Side-chain changes in a minibinder against a Paraburkholderia lipocalin-like protein

The starting design is an 80-residue helical minibinder, modelled against a lipocalin-like domain-containing protein from Paraburkholderia.

Target sequence: MTGHKFFAYVALTLTASASVCAAQTPHATINDFVGNWVVTDVIDYADISGGIPEAKRLLGMTMTITPQSMSFDSETCKPNTGFTVKRIDTLSALKYQFGLRMNETGLPATTVVVDSDNCFAVFRMDANRIVFGWDGIIVRALRDQ

Starting binder: MDILEYIDEMYEYFSKNNKEERKKKLEELREVAKEIVKDLEEGDKEKVEKKLEKLKKKPKKPDSFILFFIRDVMELVDKL

This is the structural model for those sequences.
Amino acid sequence: MTGHKFFAYVALTLTASASVCAAQTPHATINDFVGNWVVTDVIDYADISGGIPEAKRLLGMTMTITPQSMSFDSETCKPNTGFTVKRIDTLSALKYQFGLRMNETGLPATTVVVDSDNCFAVFRMDANRIVFGWDGIIVRALRDQ
Amino acid sequence: MDILEYIDEMYEYFSKNNKEERKKKLEELREVAKEIVKDLEEGDKEKVEKKLEKLKKKPKKPDSFILFFIRDVMELVDKL
């Protein structure tokens, strides 16, 4: 966001930030997502019956991604037709995956998504963090290598 | 927000991305959503809540987009 609230120097700081984000995503493949990711934050939730206790239960859990599967909460999902990895407009993806109107996730305006017909959509925030939805709960996870 | 319009936007998105399983689930959701819209227009909270409970109780764990849809409808029910 270009706030522009102080001094003519706003452009200097904003361009640096945008350049860093853009440099992270041009070639993403499934290999960029392979590994273990530990949930560190709950961003939002829709599970009315599970509510806050279920959302908190996810903290500290591990999402494991391989080229052929995603595993979380003792469930393993293998994509019916493989994973697709592509750059996507973040607001559009959040709208259609979660019904969100605003990006409060920390994802950059354009991000990379690992998607499939039947598994979790996983979004790249930066080199060490991803965002995904599980069971109506949107979380952020940190790479555990 | 128009519930049916939102479902149609999701359907178009999943169609463009070849998500056939999700498209089928959206077709099923749309049929329930038509009934929910009618119940909302009539102010019948109990009927809406019953239909939402059926969506939550499907044998297979509902996808996140269904759970967020339920949240959106419950916000409308709260305003009745």

The binder's fourth helix lies across target loops, setting Phe68 among the target's Tyr45, Ala46, Phe98, Gly136 and Ile138. Its first helix rests on target Lys95 and Tyr96, and the start of its second meets target Asp117. All structures and binding outcomes here are computed, not measured. Substitutions always refer to the binder.

Trial 1. If I introduce p.Phe68Leu, does binding go down? Result: Yes, it is predicted to drop, and the starting design stays. Phe68 fills a largely nonpolar patch, whereas the leucine variant cannot be placed reliably on the target. Leucine is hydrophobic too, so the ring's size and shape probably matter.

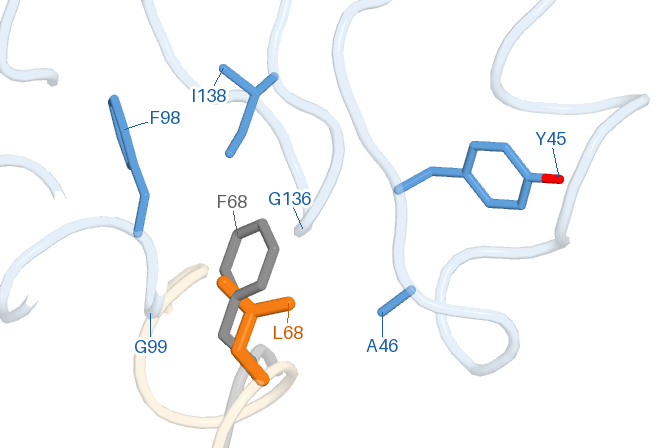
The p.Phe68Leu site, with the old side chain gray, the new one orange, and target residues including Tyr45, Phe98 and Ile138 blue. Throughout, dashed lines are the polar contacts of just the one model drawn; the text follows the consensus of the predictions, so the two can differ.

Trial 2. True or false: p.Met74Lys would cost the binder some binding? Result: False; predicted binding improves, and Lys74 is carried forward. Met74, on the fourth helix, has no lasting target contact. Lysine reaches target Asp47 and forms a salt bridge, as binder Lys56 now does too. This charge pairing seems to outweigh a lost hydrogen bond from binder Arg22 to the backbone of target Ser116.

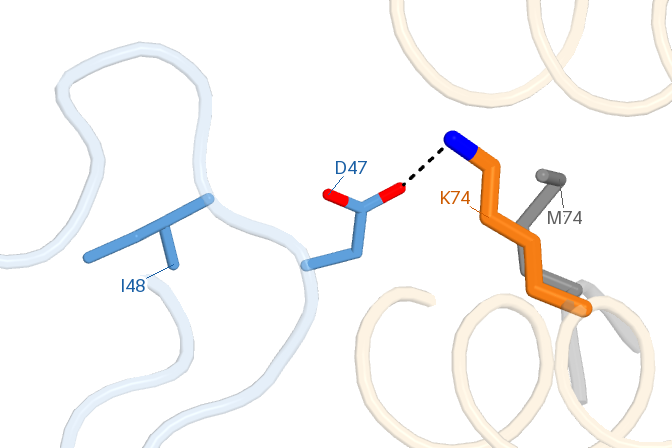
The p.Met74Lys site with target Asp47 and Ile48.

Trial 3. Were the binder to carry p.Arg22Lys, how would it fare against the running best? Result: About level in the prediction, so Arg22 stays. In the running best, this second-helix arginine only grazes target Gln97, Asp115, Ser116 and Cys119, and lysine finds no regular partner. There is apparently little to lose.

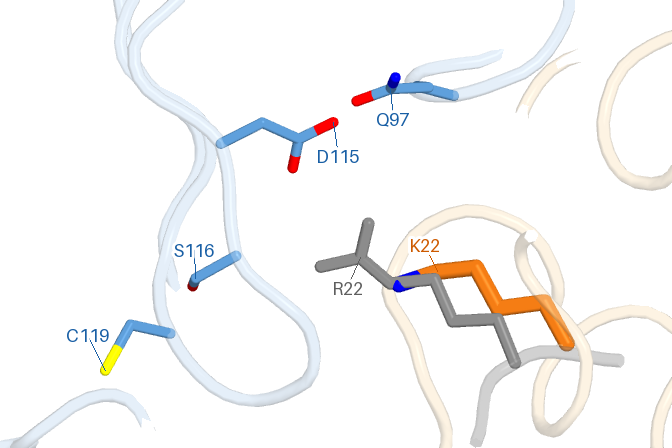
The p.Arg22Lys site with target Gln97, Asp115, Ser116 and Cys119.

Trial 4. How does the p.Phe68Glu variant bind compared with the running best? Result: Far more weakly, by prediction, and it is dropped. The ring's packing gives way to an uncertain placement. Burying a carboxylate beside target Phe98 and Ile138 probably costs too much in lost hydration.

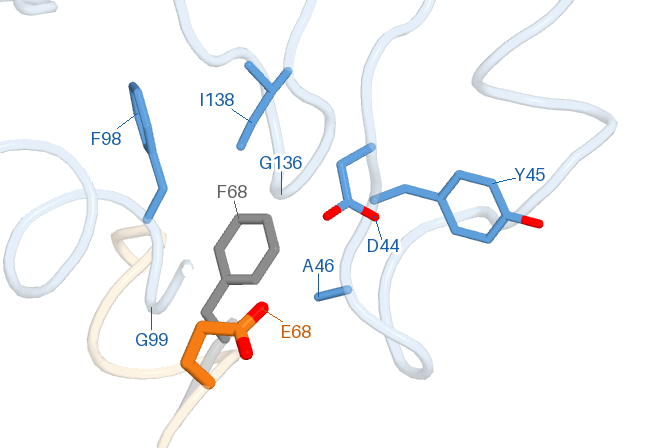
The p.Phe68Glu site with target Asp44, Tyr45, Phe98 and Ile138.

Trial 5. Claim: p.Phe68Arg binds better than the running best. Agree or disagree? Result: Disagree; predicted binding is far worse, and Phe68 stays. No dependable bound arrangement emerges. The nonpolar patch that holds the ring appears to reject charge of either sign.

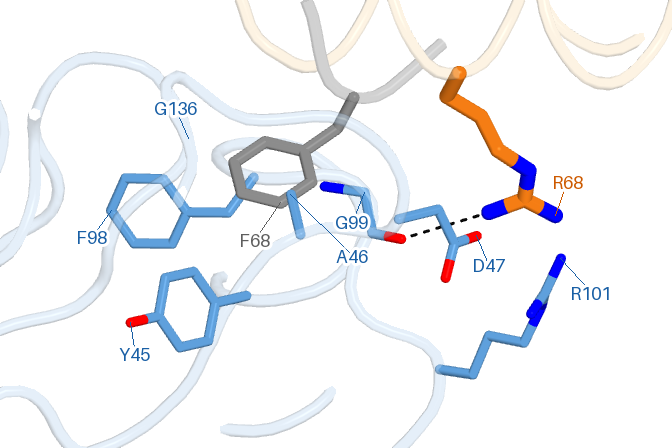
The p.Phe68Arg site with target Tyr45, Asp47, Phe98 and Arg101.

Trial 6. Does p.Arg71Glu tend to improve or spoil binding? Result: It is predicted to spoil it badly, and is set aside. Arg71, on the fourth helix, forms a salt bridge with target Asp44, hydrogen-bonds to the Tyr45 backbone and rests on Ala46. The glutamate variant has no reliable placement, plausibly because attraction to Asp44 becomes repulsion.

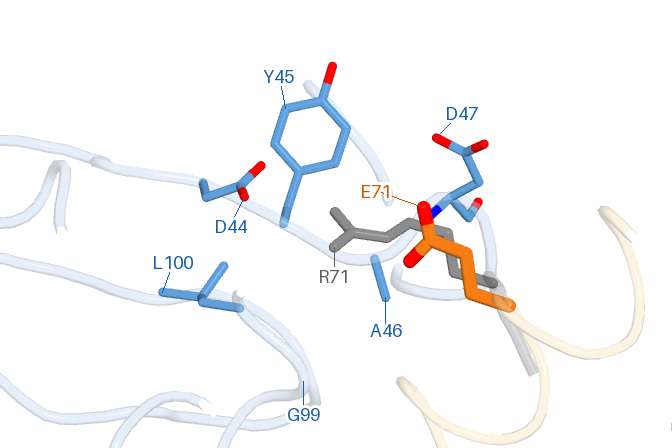
The p.Arg71Glu site with target Asp44, Tyr45 and Ala46.

Trial 7. If I introduce p.Ser64Asn, does binding go down? Result: No, predicted binding rises, and Asn64 joins Lys74 in the running best. Ser64, on the fourth helix, hydrogen-bonds to the backbone of target Gly136. Asparagine keeps that bond, adds one to the Gly133 backbone, and nestles against target Phe98 and Gly133. Its longer reach seems to suit this site.

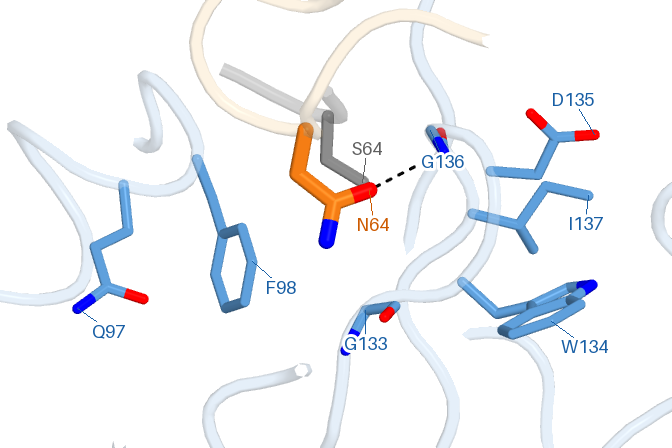
The p.Ser64Asn site with target Phe98, Gly133 and Gly136.

Trial 8. True or false: p.Asn64Asp would cost some binding? Result: True in the model, so Asn64 stays. Aspartate packs similarly, but its backbone partners on the target are Asp135 and Gly136 instead of Gly133 and Gly136. Binder Phe14 and Lys19 also lose contact with target Gln97 and Asp115, respectively. Losing the amide's hydrogen-bond donor and bringing negative charge near Asp135 may both hurt.

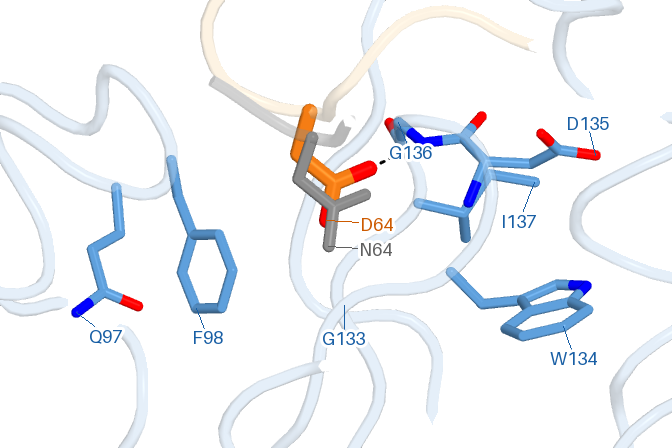
The p.Asn64Asp site with target Gly133, Asp135 and Gly136.

Trial 9. Were the binder to carry p.Lys61Asn, how would it fare? Result: It is expected to bind worse than the running best, and is not kept. From a binder loop, Lys61 forms a salt bridge with target Glu75 and lies against Asp135. Asparagine only brushes them, presumably being too short and lacking the charge. Elsewhere, binder Tyr6, Lys19 and Phe68 gain contacts, while Tyr6 and Glu9 let go of target Tyr96.

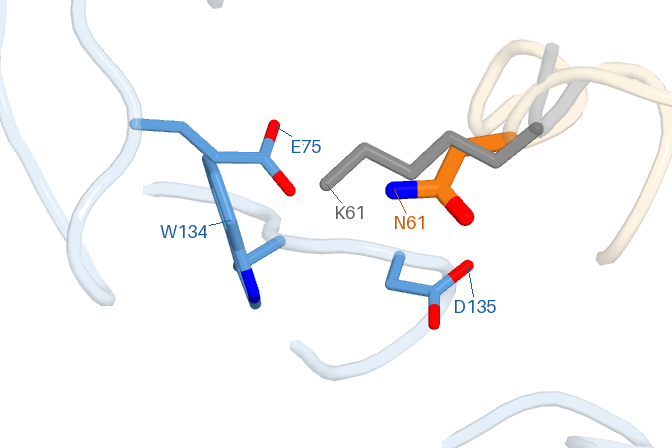
The p.Lys61Asn site with target Glu75, Trp134 and Asp135.

Trial 10. How does p.Asn64Gln bind compared with the running best? Result: More weakly in the prediction, so Asn64 remains. Glutamine adds a hydrogen bond to the backbone of target Trp134 and spreads along Gly133 to Gly136, but leaves Phe98. Binder Phe14 and Phe65 also part from target Gln97. The longer amide may disturb the surrounding fit despite its extra bond.

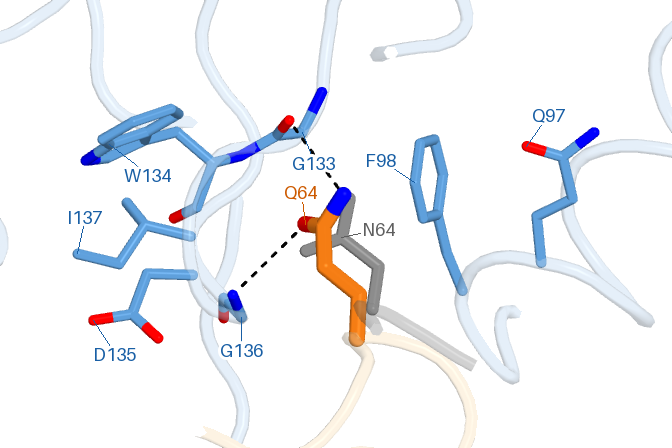
The p.Asn64Gln site with target Phe98, Gly133, Trp134 and Gly136.

Trial 11. Claim: p.Tyr13Lys improves on the running best. Agree or disagree? Result: Disagree; computed binding is far worse, and Tyr13 stays. This first-helix tyrosine lies against target Ala93 and Tyr96. Lysine keeps only Tyr96, which loses its contacts with binder Tyr6 and Glu9. A broad ring probably seats the helix better than a flexible, charged chain.

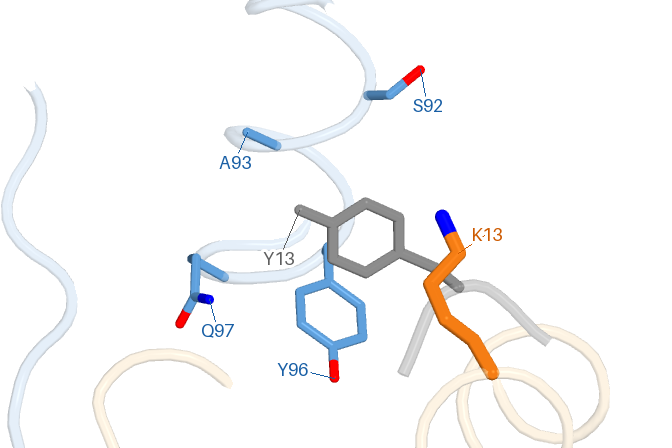
The p.Tyr13Lys site with target Ala93 and Tyr96.

Trial 12. Would p.Leu67Tyr improve or spoil binding? Result: It spoils predicted binding severely, and is discarded. Leu67, on the fourth helix, touches target Asp135 and Gly136; tyrosine also reaches Ile48 and Ser49. However, target Asp47 loses its salt bridge with binder Lys56 and its packing with Lys74. The added bulk may shift the binder against that loop.

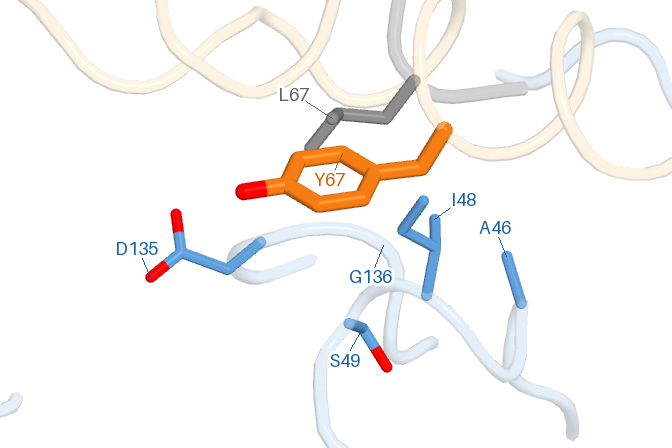
The p.Leu67Tyr site with target Ile48, Ser49, Asp135 and Gly136.

Trial 13. If I introduce p.Arg71Trp, does binding go down? Result: Yes, the predicted drop is large, and Arg71 stays. Tryptophan still touches target Ala46 and hydrogen-bonds to Asp47, but gives up arginine's bonds to Asp44 and Tyr45. Binder Lys56 and Lys74 both lose their salt bridges to Asp47. New packing around target Ile48 apparently cannot replace these charge pairs.

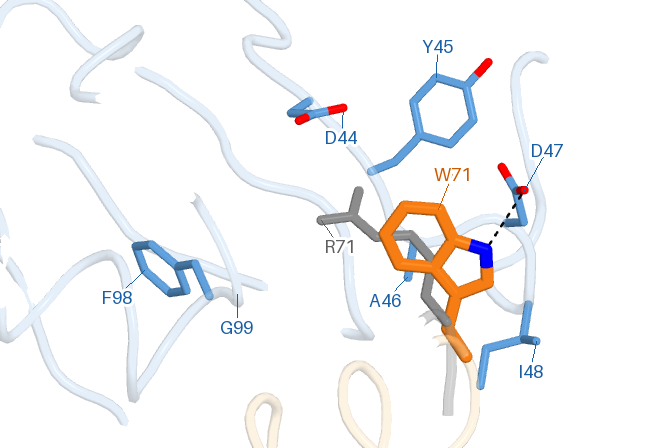
The p.Arg71Trp site with target Asp44, Ala46, Asp47 and Ile48.

Trial 14. True or false: p.Phe68Gln would cost binding? Result: True; much of the predicted binding is lost, and Phe68 is retained. The variant settles into no trustworthy position. Even an uncharged polar group seems a poor replacement for the ring beside target Tyr45 and Phe98.

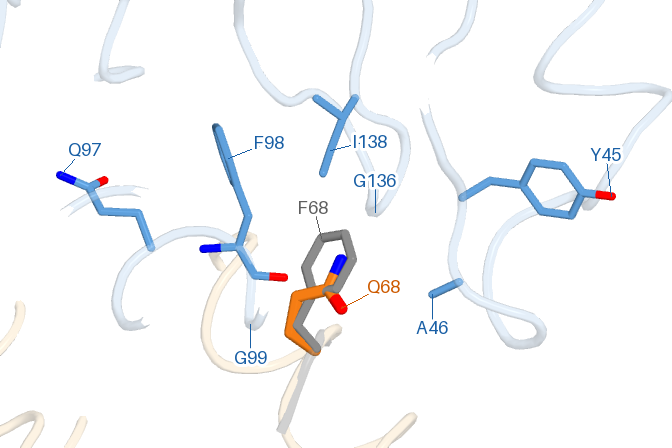
The p.Phe68Gln site with target Tyr45, Phe98 and Ile138.

Trial 15. Were the binder to carry p.Phe68Met, how would it fare? Result: Far worse by prediction, leaving the running best unchanged. Methionine touches the ring's target partners except Gly136. However, binder Asn64 leaves target Phe98, binder Arg71 loses its bond to target Tyr45, and binder Lys56 its bridge to target Asp47. The rigid ring may help hold these other contacts in place.

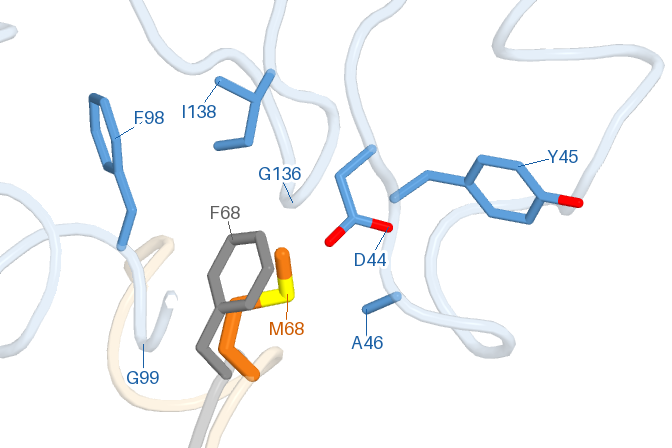
The p.Phe68Met site with target Tyr45, Phe98, Gly136 and Ile138.

Trial 16. How does p.Glu20Gly bind compared with the running best? Result: Far more weakly in the model, so Glu20 stays. Glu20 hydrogen-bonds to target Asp117 through its own backbone, and the glycine variant cannot be positioned with confidence. Glycine could make the same bond, so the contacts alone do not explain this. Its flexibility may unsettle the start of the second helix.

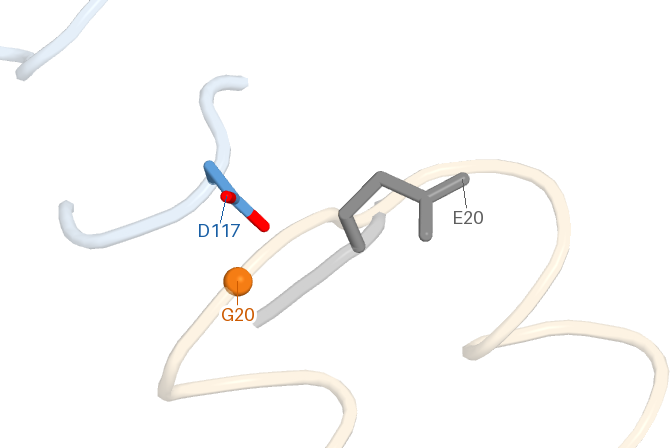
The p.Glu20Gly variant laid onto the earlier design's pose, with target Asp117.

Trial 17. Claim: p.Tyr6Ser binds better than the running best. Agree or disagree? Result: Agree; predicted binding is far better, and Ser6 is kept. Tyr6 hydrogen-bonds to the backbone of target Lys95 and leans on Lys95 and Tyr96, whereas serine merely skims Gly99. Binder Tyr13 trades target Ala93 for Ile88, binder Phe14 gains contact with target Tyr96 as binder Glu9 loses it, and binder Lys19 hydrogen-bonds to target Thr84. Serine's own contacts do not explain the gain; removing bulk may let the first helix settle better.

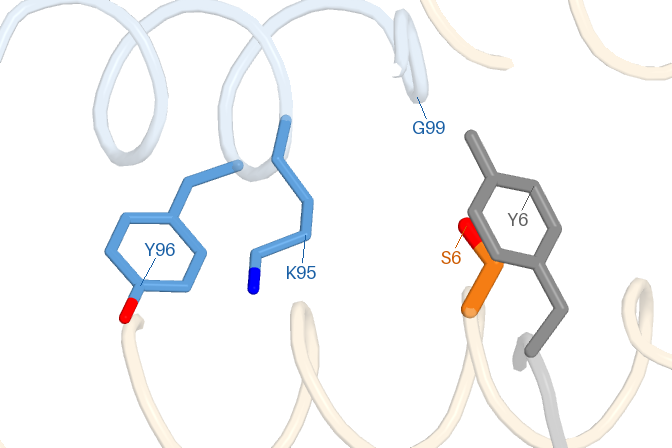
The p.Tyr6Ser site with target Lys95, Tyr96 and Gly99.

The overall best design is p.Tyr6Ser + p.Ser64Asn + p.Met74Lys. It has a confidently modelled interface and is predicted to bind far better than the start.

Final binder: MDILESIDEMYEYFSKNNKEERKKKLEELREVAKEIVKDLEEGDKEKVEKKLEKLKKKPKKPDNFILFFIRDVKELVDKL

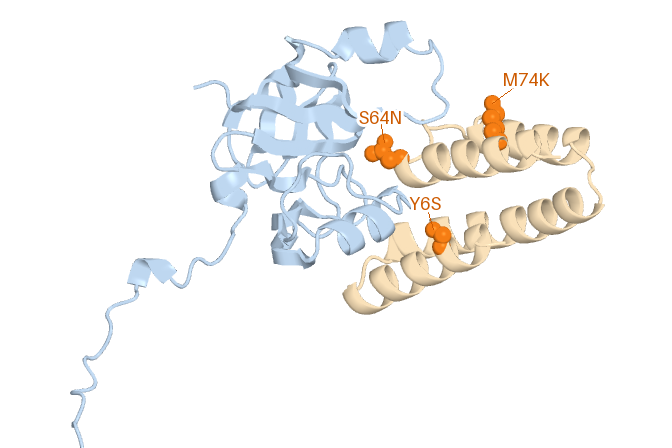
The whole final complex, with the target pale blue, the binder pale orange, and side chains that differ from the start as orange spheres.

The predictions favor a binder anchored by its fourth helix, with phenylalanine at 68 for the nonpolar patch, asparagine at 64 for the target backbone around Gly133 and Gly136, and leucine rather than tyrosine at 67. Around this core they favor positive charges, with binder Lys61, Arg71 and Lys74 facing target Glu75, Asp44 and Asp47, respectively. On the first helix they prefer tyrosine at 13 and a small serine at 6, while position 22 on the second accepts arginine or lysine. They disfavor aliphatic, polar or charged replacements for Phe68, an acid or longer amide at 64, loss of the positive charge at 61 or 71, lysine at 13, and glycine at 20.